Changing a minibinder against a bacterial ArsR-type protein

The target is a bacterial HTH arsR-type domain-containing protein.

Target sequence: MNLTMQNAHDMLFRTLADPTRRALFERLCADGELTVAALTAHAGVSQPAVSKHLGVLKQAGLVSDRHEGRQTHYSAQPQALAPLIDWTSQMAGFWQNRFDALEDLLKRMDQ

Starting minibinder: SKKEELLKAAFEEFIPAIKALSELLEKIKNGDSDPELIKEVFEEIKPILDESDLLDEIREKLKS

Co-folded model of the target and the binder:
């Protein structure tokens, strides 16, 4: 039952491809727990858009929420980035193998 | 050959970024809470994301 582990990298990259979501996550890492209203003040997008971005970050495990009355507070979960370590190892091996294979092919063509 | 030199240059451009990213992620895994590490991680991720048309298309579909 390890299929979800392979998809974790893809979800993290898709989630972090959006510059607004990266900025929101950085803000939470730097400033700690913040409300949606506080995050919206400097986000450059509407509060409904900020709320949607935070939901996507939450689905990826990068933030957690806490409800207090009608307000929702968000905190960063930087440890959720740890699965990317395995991805970097896989990419280094993948690229090295592709380079070695191409280099070997080019040597045979010179003969 | 020029073809071999171009491929080597492309490979050597991406490997340092991947290695730098791995080092930053190991610090985060080990409990380093410095928010500048997160900023550095995102700076290393950006070139990887910009190099993929597929990821751009997926990003647009997940934007909401």

The effect of each change is inferred from predictions, so structures and outcomes alike are computed, not measured.

Q: What happens when the starting binder, the first reference, takes Leu25Phe?

A: The mutant ranks far lower and is set aside. Leu25, in the binder's first helix, rests against target Leu81, Leu84 and Ile85, whereas with phenylalanine the binder cannot be placed reliably. Both side chains are hydrophobic, so the likely problem is the fit of a broad, rigid ring.

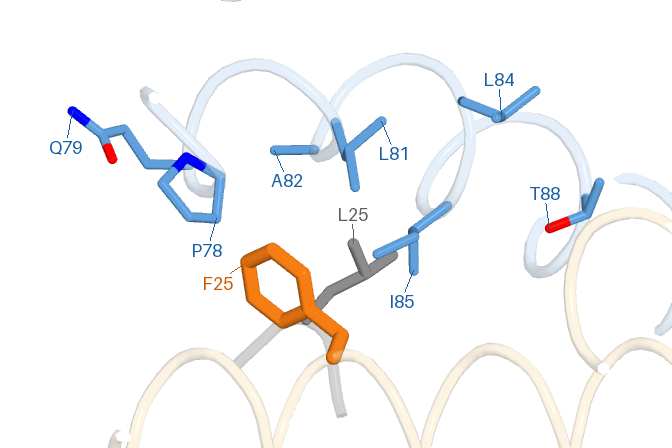
Leu25Phe near target Leu81, Leu84 and Ile85, with the old side chain gray, the new one orange and target residues blue. Dashes in these pictures mark polar contacts in a single prediction; the discussion ignores those that don't recur across predictions.

Q: How does Leu25Tyr + Ile28Val + Phe42Tyr fare?

A: It scores far below the reference, with no dependable binding arrangement. Binder Ile28 normally touches target Pro78 and makes a backbone hydrogen bond to Gln79, while Phe42, in the second helix, lies against target Leu16, Arg22, Phe25 and Glu26. Another ring at position 25 is a plausible culprit, but the changes cannot be separated.

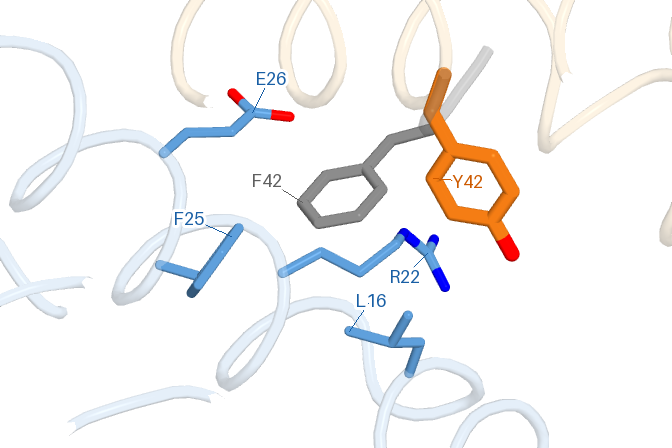
Phe42Tyr laid onto the reference pose, with target Leu16, Arg22, Phe25 and Glu26.

Q: What is the effect of Phe11Leu?

A: It is predicted to be neutral, and the reference stays. Phe11, in the first helix, contacts target Trp95, Gln96 and Phe99, and leucine still reaches both aromatic residues. Binder Ile15 picks up Gln96, while Ser22 loses its packing against target Thr88. A smaller hydrophobic side chain seems sufficient here.

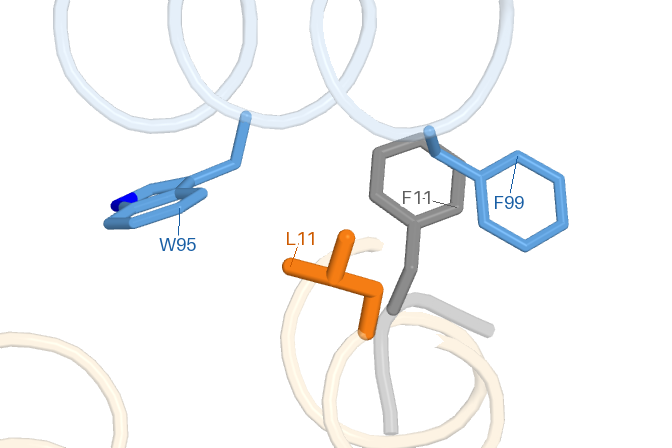
Phe11Leu beside target Trp95 and Phe99, with the old binder laid onto the new pose.

Q: And Lys29Thr + Ser64Gln?

A: This mutant is expected to be a much weaker binder, and its position on the target becomes uncertain. Binder Lys29 leans on target Ile85, whereas the terminal Ser64 has no lasting contact. Threonine may be too short to replace the hydrocarbon stalk of lysine, though neither change is tested alone.

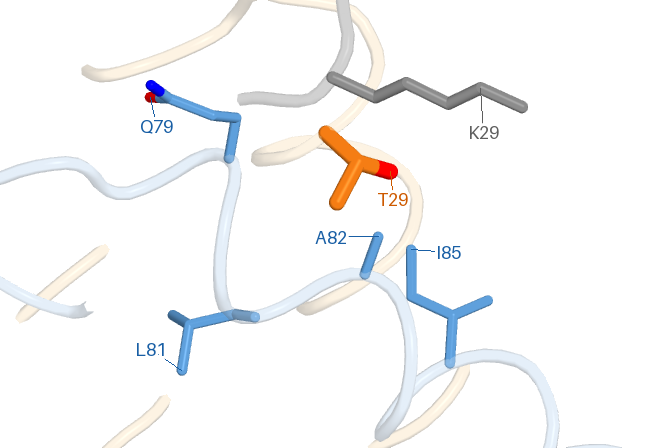
Lys29Thr with target Gln79, Leu81, Ala82 and Ile85.

Q: Where does Glu4Ala + Leu25Pro rank?

A: Far lower than the reference, without a convincing docked structure. Alanine trims the binder side chain that touches target Leu106. Proline replaces the leucine facing target Leu81, Leu84 and Ile85, and it also lacks the backbone NH that a helix needs. That could account for the drop, although the pair is judged together.

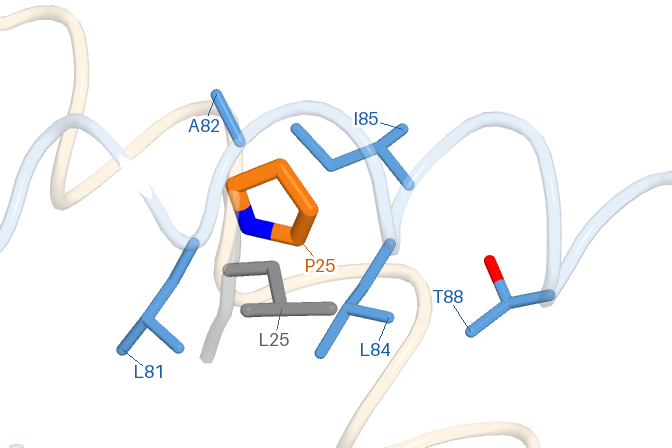
Leu25Pro laid onto the reference pose, near target Leu81, Leu84 and Ile85.

Q: What does Phe42Glu + Ile45Leu do?

A: It is predicted to destabilize the complex severely, leaving no clear placement. Glutamate puts a negative charge where the binder's ring met target Leu16, Phe25 and the already acidic Glu26, which nearby Arg22 may not offset. Binder Ile45 contacts target Phe13, and the contribution of its milder swap is unknown.

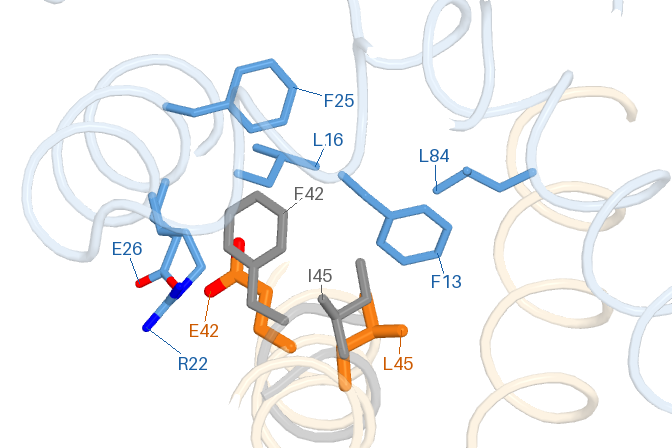
Phe42Glu + Ile45Leu laid onto the reference pose, with target Phe13, Leu16, Arg22, Phe25 and Glu26.

Q: How does Leu25Ile compare with the reference?

A: It scores far below it, and the binder no longer settles into a trustworthy position. Isoleucine matches leucine in size and hydrophobicity but branches closer to the backbone. Together with the phenylalanine result, this suggests that the patch around target Leu81, Leu84 and Ile85 selects for leucine's particular shape.

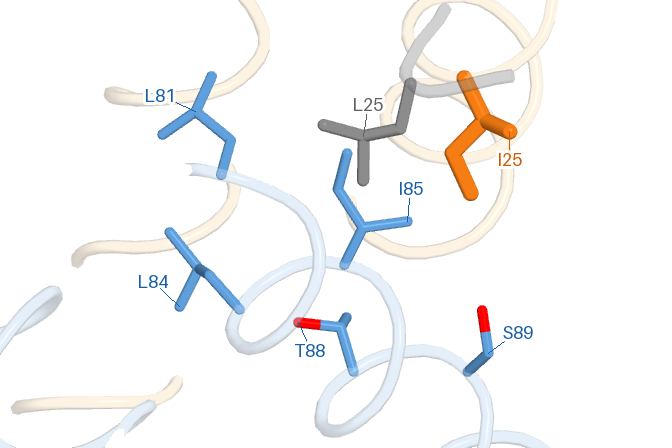
Leu25Ile with target Leu81, Leu84, Ile85 and Thr88.

Q: What comes of Glu5Arg + Ile28Val + Arg59Tyr?

A: The mutant ranks higher and becomes the reference. Arg59, in the binder's second helix, only grazed target Arg14, but tyrosine lies against target Trp95 and Arg98, both good partners for an aromatic ring. Binder Val28 retains target Pro78 without the backbone bond to Gln79, and position 5 makes no steady contact before or after.

The whole binder also shifts. Its Phe14 gains target Met91, Lys29 gains Ala82 and Phe42 gains Leu81, while its Leu49 leaves target Ala17. Tyr59 is an appealing explanation, but no mutant isolates it.

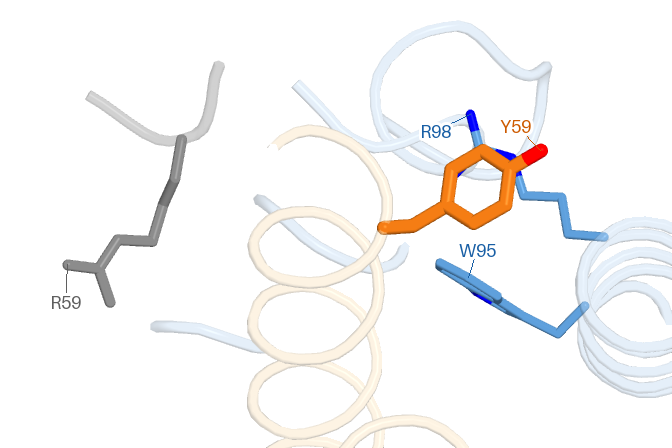
Arg59Tyr beside target Trp95 and Arg98, with the old binder laid onto the new pose.

Q: What follows from Phe14Pro?

A: The change is predicted to be strongly deleterious. Binder Phe14 sits against target Met91 and Trp95, and with proline no reliable complex emerges. Losing the ring and disturbing the middle of the first helix probably both matter.

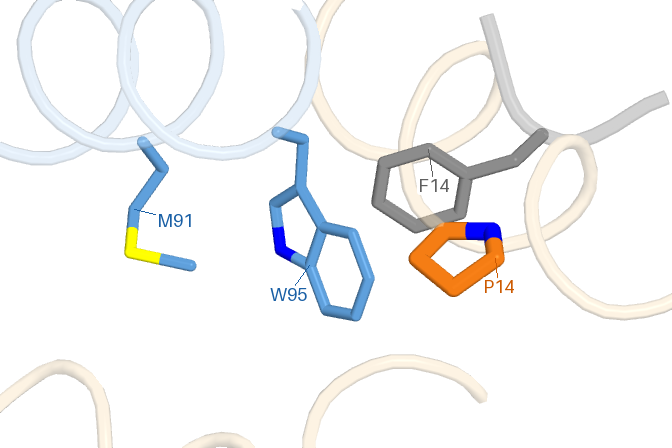
Phe14Pro with target Met91 and Trp95.

Q: How does the second helix respond to Phe42Tyr + Ile45Met + Ile48Glu?

A: The mutant ranks far lower, and its docking is unresolved. Tyrosine adds a hydroxyl to the ring nestled among target Leu16, Phe25 and Leu81. Methionine alters the side chain facing target Phe13, and glutamate brings charge to the one facing target Trp87. Added polarity on this largely hydrophobic face may be costly, but no single change can be blamed.

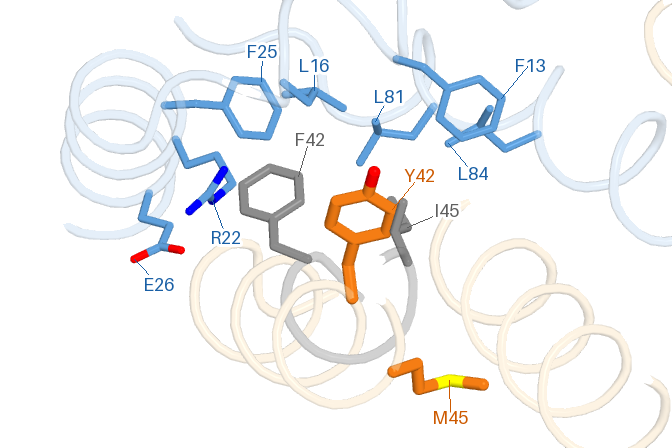
Phe42Tyr + Ile45Met laid onto the reference pose, with target Phe13, Leu16, Phe25 and Leu81.

Q: What about Ile18Val + Pro35Phe?

A: A much weaker binder is expected, with no well-defined place on the target. Valine shortens binder Ile18, which here touches target Trp87 and Thr88. Pro35 meets target Ala30 at the start of the binder's second helix, a position where proline often fits well. A bulky ring could crowd that spot, though the two effects are entangled.

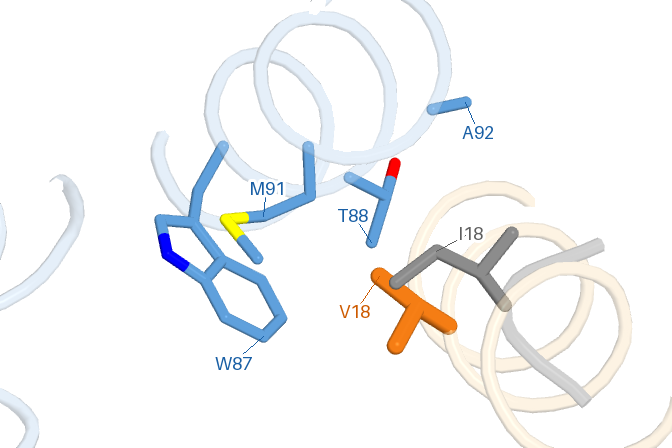
Ile18Val laid onto the reference pose, with target Trp87, Thr88, Met91 and Ala92.

Q: What is predicted for Lys8Leu?

A: It is predicted to stabilize the complex and is carried into the reference. Lys8, early in the binder's first helix, touched only target Phe99. Leucine keeps that contact and adds target Leu102, Glu103 and Leu106. This stretch of target helix is mostly hydrophobic, and a branched nonpolar side chain probably covers it better than a charged one.

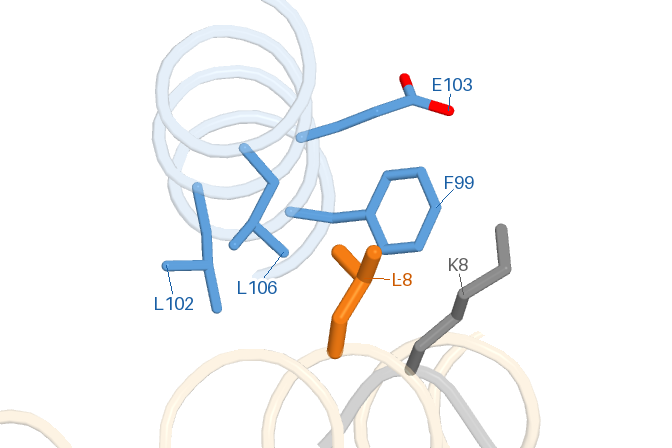
Lys8Leu with target Phe99, Leu102, Glu103 and Leu106.

Q: How does Ile38Thr score?

A: Far below the reference. Ile38, in the binder's second helix, presses against target Phe25 and Cys29, and the threonine mutant has no credible bound arrangement. Threonine keeps the branching but is smaller and carries a hydroxyl, suggesting that this site needs nonpolar bulk.

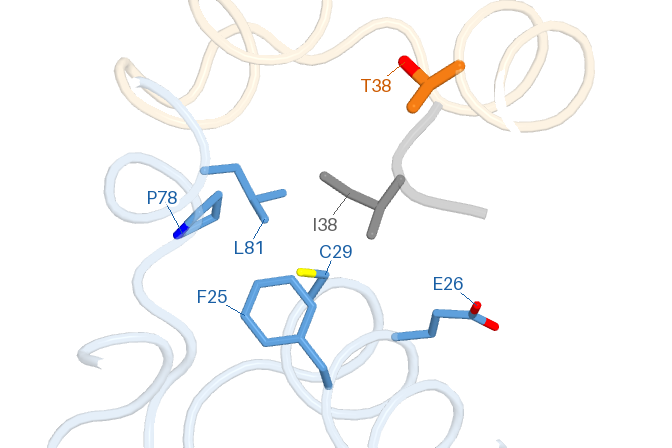
Ile38Thr laid onto the reference pose, near target Phe25, Glu26 and Cys29.

Q: What is the result of Lys29Phe?

A: This mutant ranks far lower, and the prediction cannot seat it with confidence. Binder Lys29 contacts target Ala82 and Ile85, but hydrophobic neighbors evidently do not guarantee that a ring will suit. A slender, flexible chain whose charged tip can reach water may fit best, which would also agree with the earlier threonine mutant.

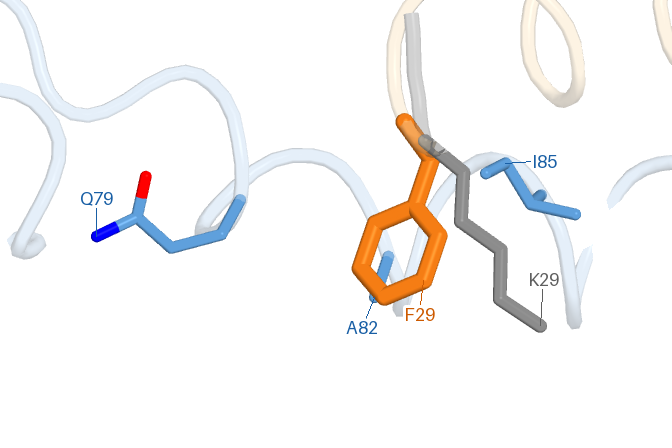
Lys29Phe with target Gln79, Ala82 and Ile85.

Q: What happens with Lys39Asn?

A: It is predicted to be highly deleterious, leaving the binder's placement in doubt. Lys39, in the second helix, lies against target Glu26. Asparagine is shorter, uncharged and less inclined to form a helix, so reach, electrostatics or helix stability could be involved. The modest original contact does not by itself explain so large a drop.

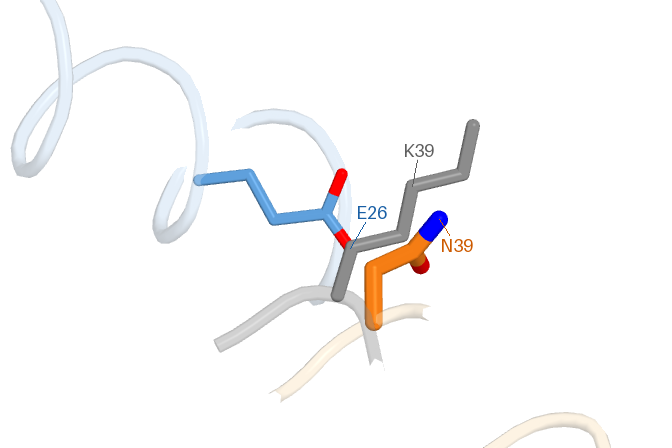
Lys39Asn laid onto the reference pose, beside target Glu26.

Q: Where does Glu12Ser + Phe14Arg + Ile48Thr land?

A: It scores far below the reference and yields no secure binding mode. In the reference, binder Glu12 touches target Phe99, Phe14 touches Met91 and Trp95, and Ile48 touches Trp87. The replacements are smaller or more polar, so they plausibly cover these hydrophobic target residues less well, in unknown shares.

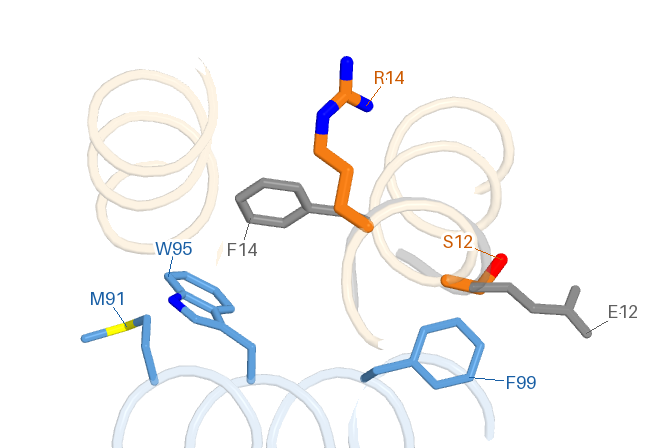
Phe14Arg + Glu12Ser with target Met91, Trp95 and Phe99.

Q: How does the first helix take Arg5Pro + Leu7Ile + Ile18Val?

A: The mutant ranks lower and is not kept. In the current reference, binder Arg5 reaches target Leu106 and forms a salt bridge with Asp110, and proline does neither. Binder Ile7 only brushes target Leu102, where leucine packed, while Val18 preserves the contacts with target Thr88, Met91 and Ala92.

Elsewhere, binder Ser52 gains target Met91 and Leu62 gains Leu102, but binder Glu4, Phe11 and Lys29 lose target Leu102, Arg98 and Ala82, respectively. Looser packing near the binder's N-terminus is a reasonable but unproven explanation.

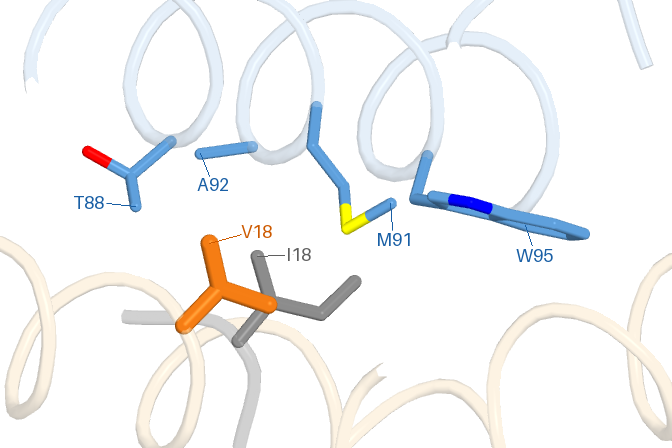
Ile18Val with target Thr88, Met91, Ala92 and Trp95.

Q: What does Phe11Ile + Glu40Ala bring?

A: The pair is predicted to be beneficial, and both changes are kept. Binder Ile11 holds on to target Trp95 and Phe99 but gives up Arg98, and position 40 has no regular target contact in either form. Binder Leu21 gains target Trp87 and Ser52 gains Met91, while Lys19 loses Ala92. A smaller residue at 11 might let the helices settle differently, or alanine might favor the second helix. Since leucine at 11 was neutral earlier, the contacts leave the cause open.

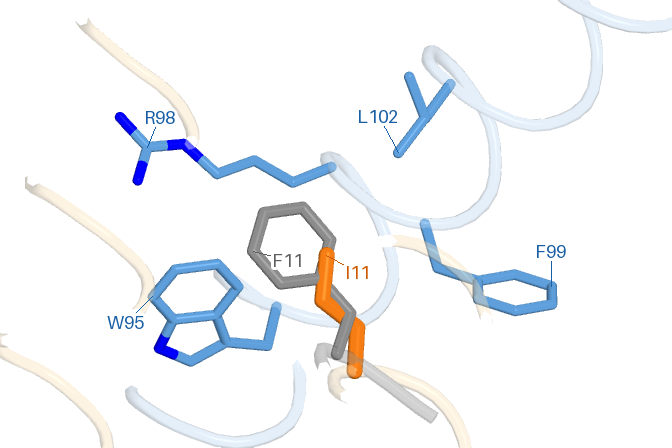
Phe11Ile with target Trp95, Arg98, Phe99 and Leu102.

Q: Which design ranks highest overall?

A: The one carrying Glu5Arg + Lys8Leu + Phe11Ile + Ile28Val + Glu40Ala + Arg59Tyr. It is expected to be a much stronger binder than the start, and its interface is predicted with confidence.

Final sequence: SKKERLLLAAIEEFIPAIKALSELLEKVKNGDSDPELIKAVFEEIKPILDESDLLDEIYEKLKS

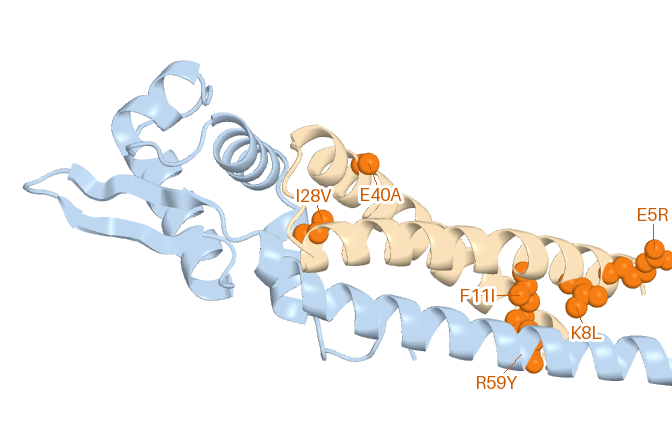
The final complex, with the target pale blue, the binder pale orange and side chains that differ from the start as orange spheres.

Q: What does this target want from a binder?

A: The predictions favor two intact helices with closely fitted hydrophobic side chains. On the binder's first helix, Leu7 and Leu8 cover the region of target Leu102, and Ile11, Phe14 and Ile15 gather around target Trp95. Position 11 needs no ring. Binder Ile18, Leu21 and the hydrogen-bonding Ser22 meet target Thr88, and position 25 favors leucine specifically, against target Leu84 and Ile85.

On the second helix, the favored designs keep nonpolar Ile38 and Phe42 against target Phe25, Ile45 against Phe13, and Ile48 against Trp87. Binder Tyr59 packs against target Arg98, which also forms salt bridges with binder Asp56 and Glu60. Long lysines are preferred at binder positions 29 and 39.

The predictions argue against proline at 14, a ring at 25 or 29, isoleucine at 25, threonine at 38 and asparagine at 39. Polar replacements at 14, 42 and 48 also look risky, though that evidence comes only from combined changes.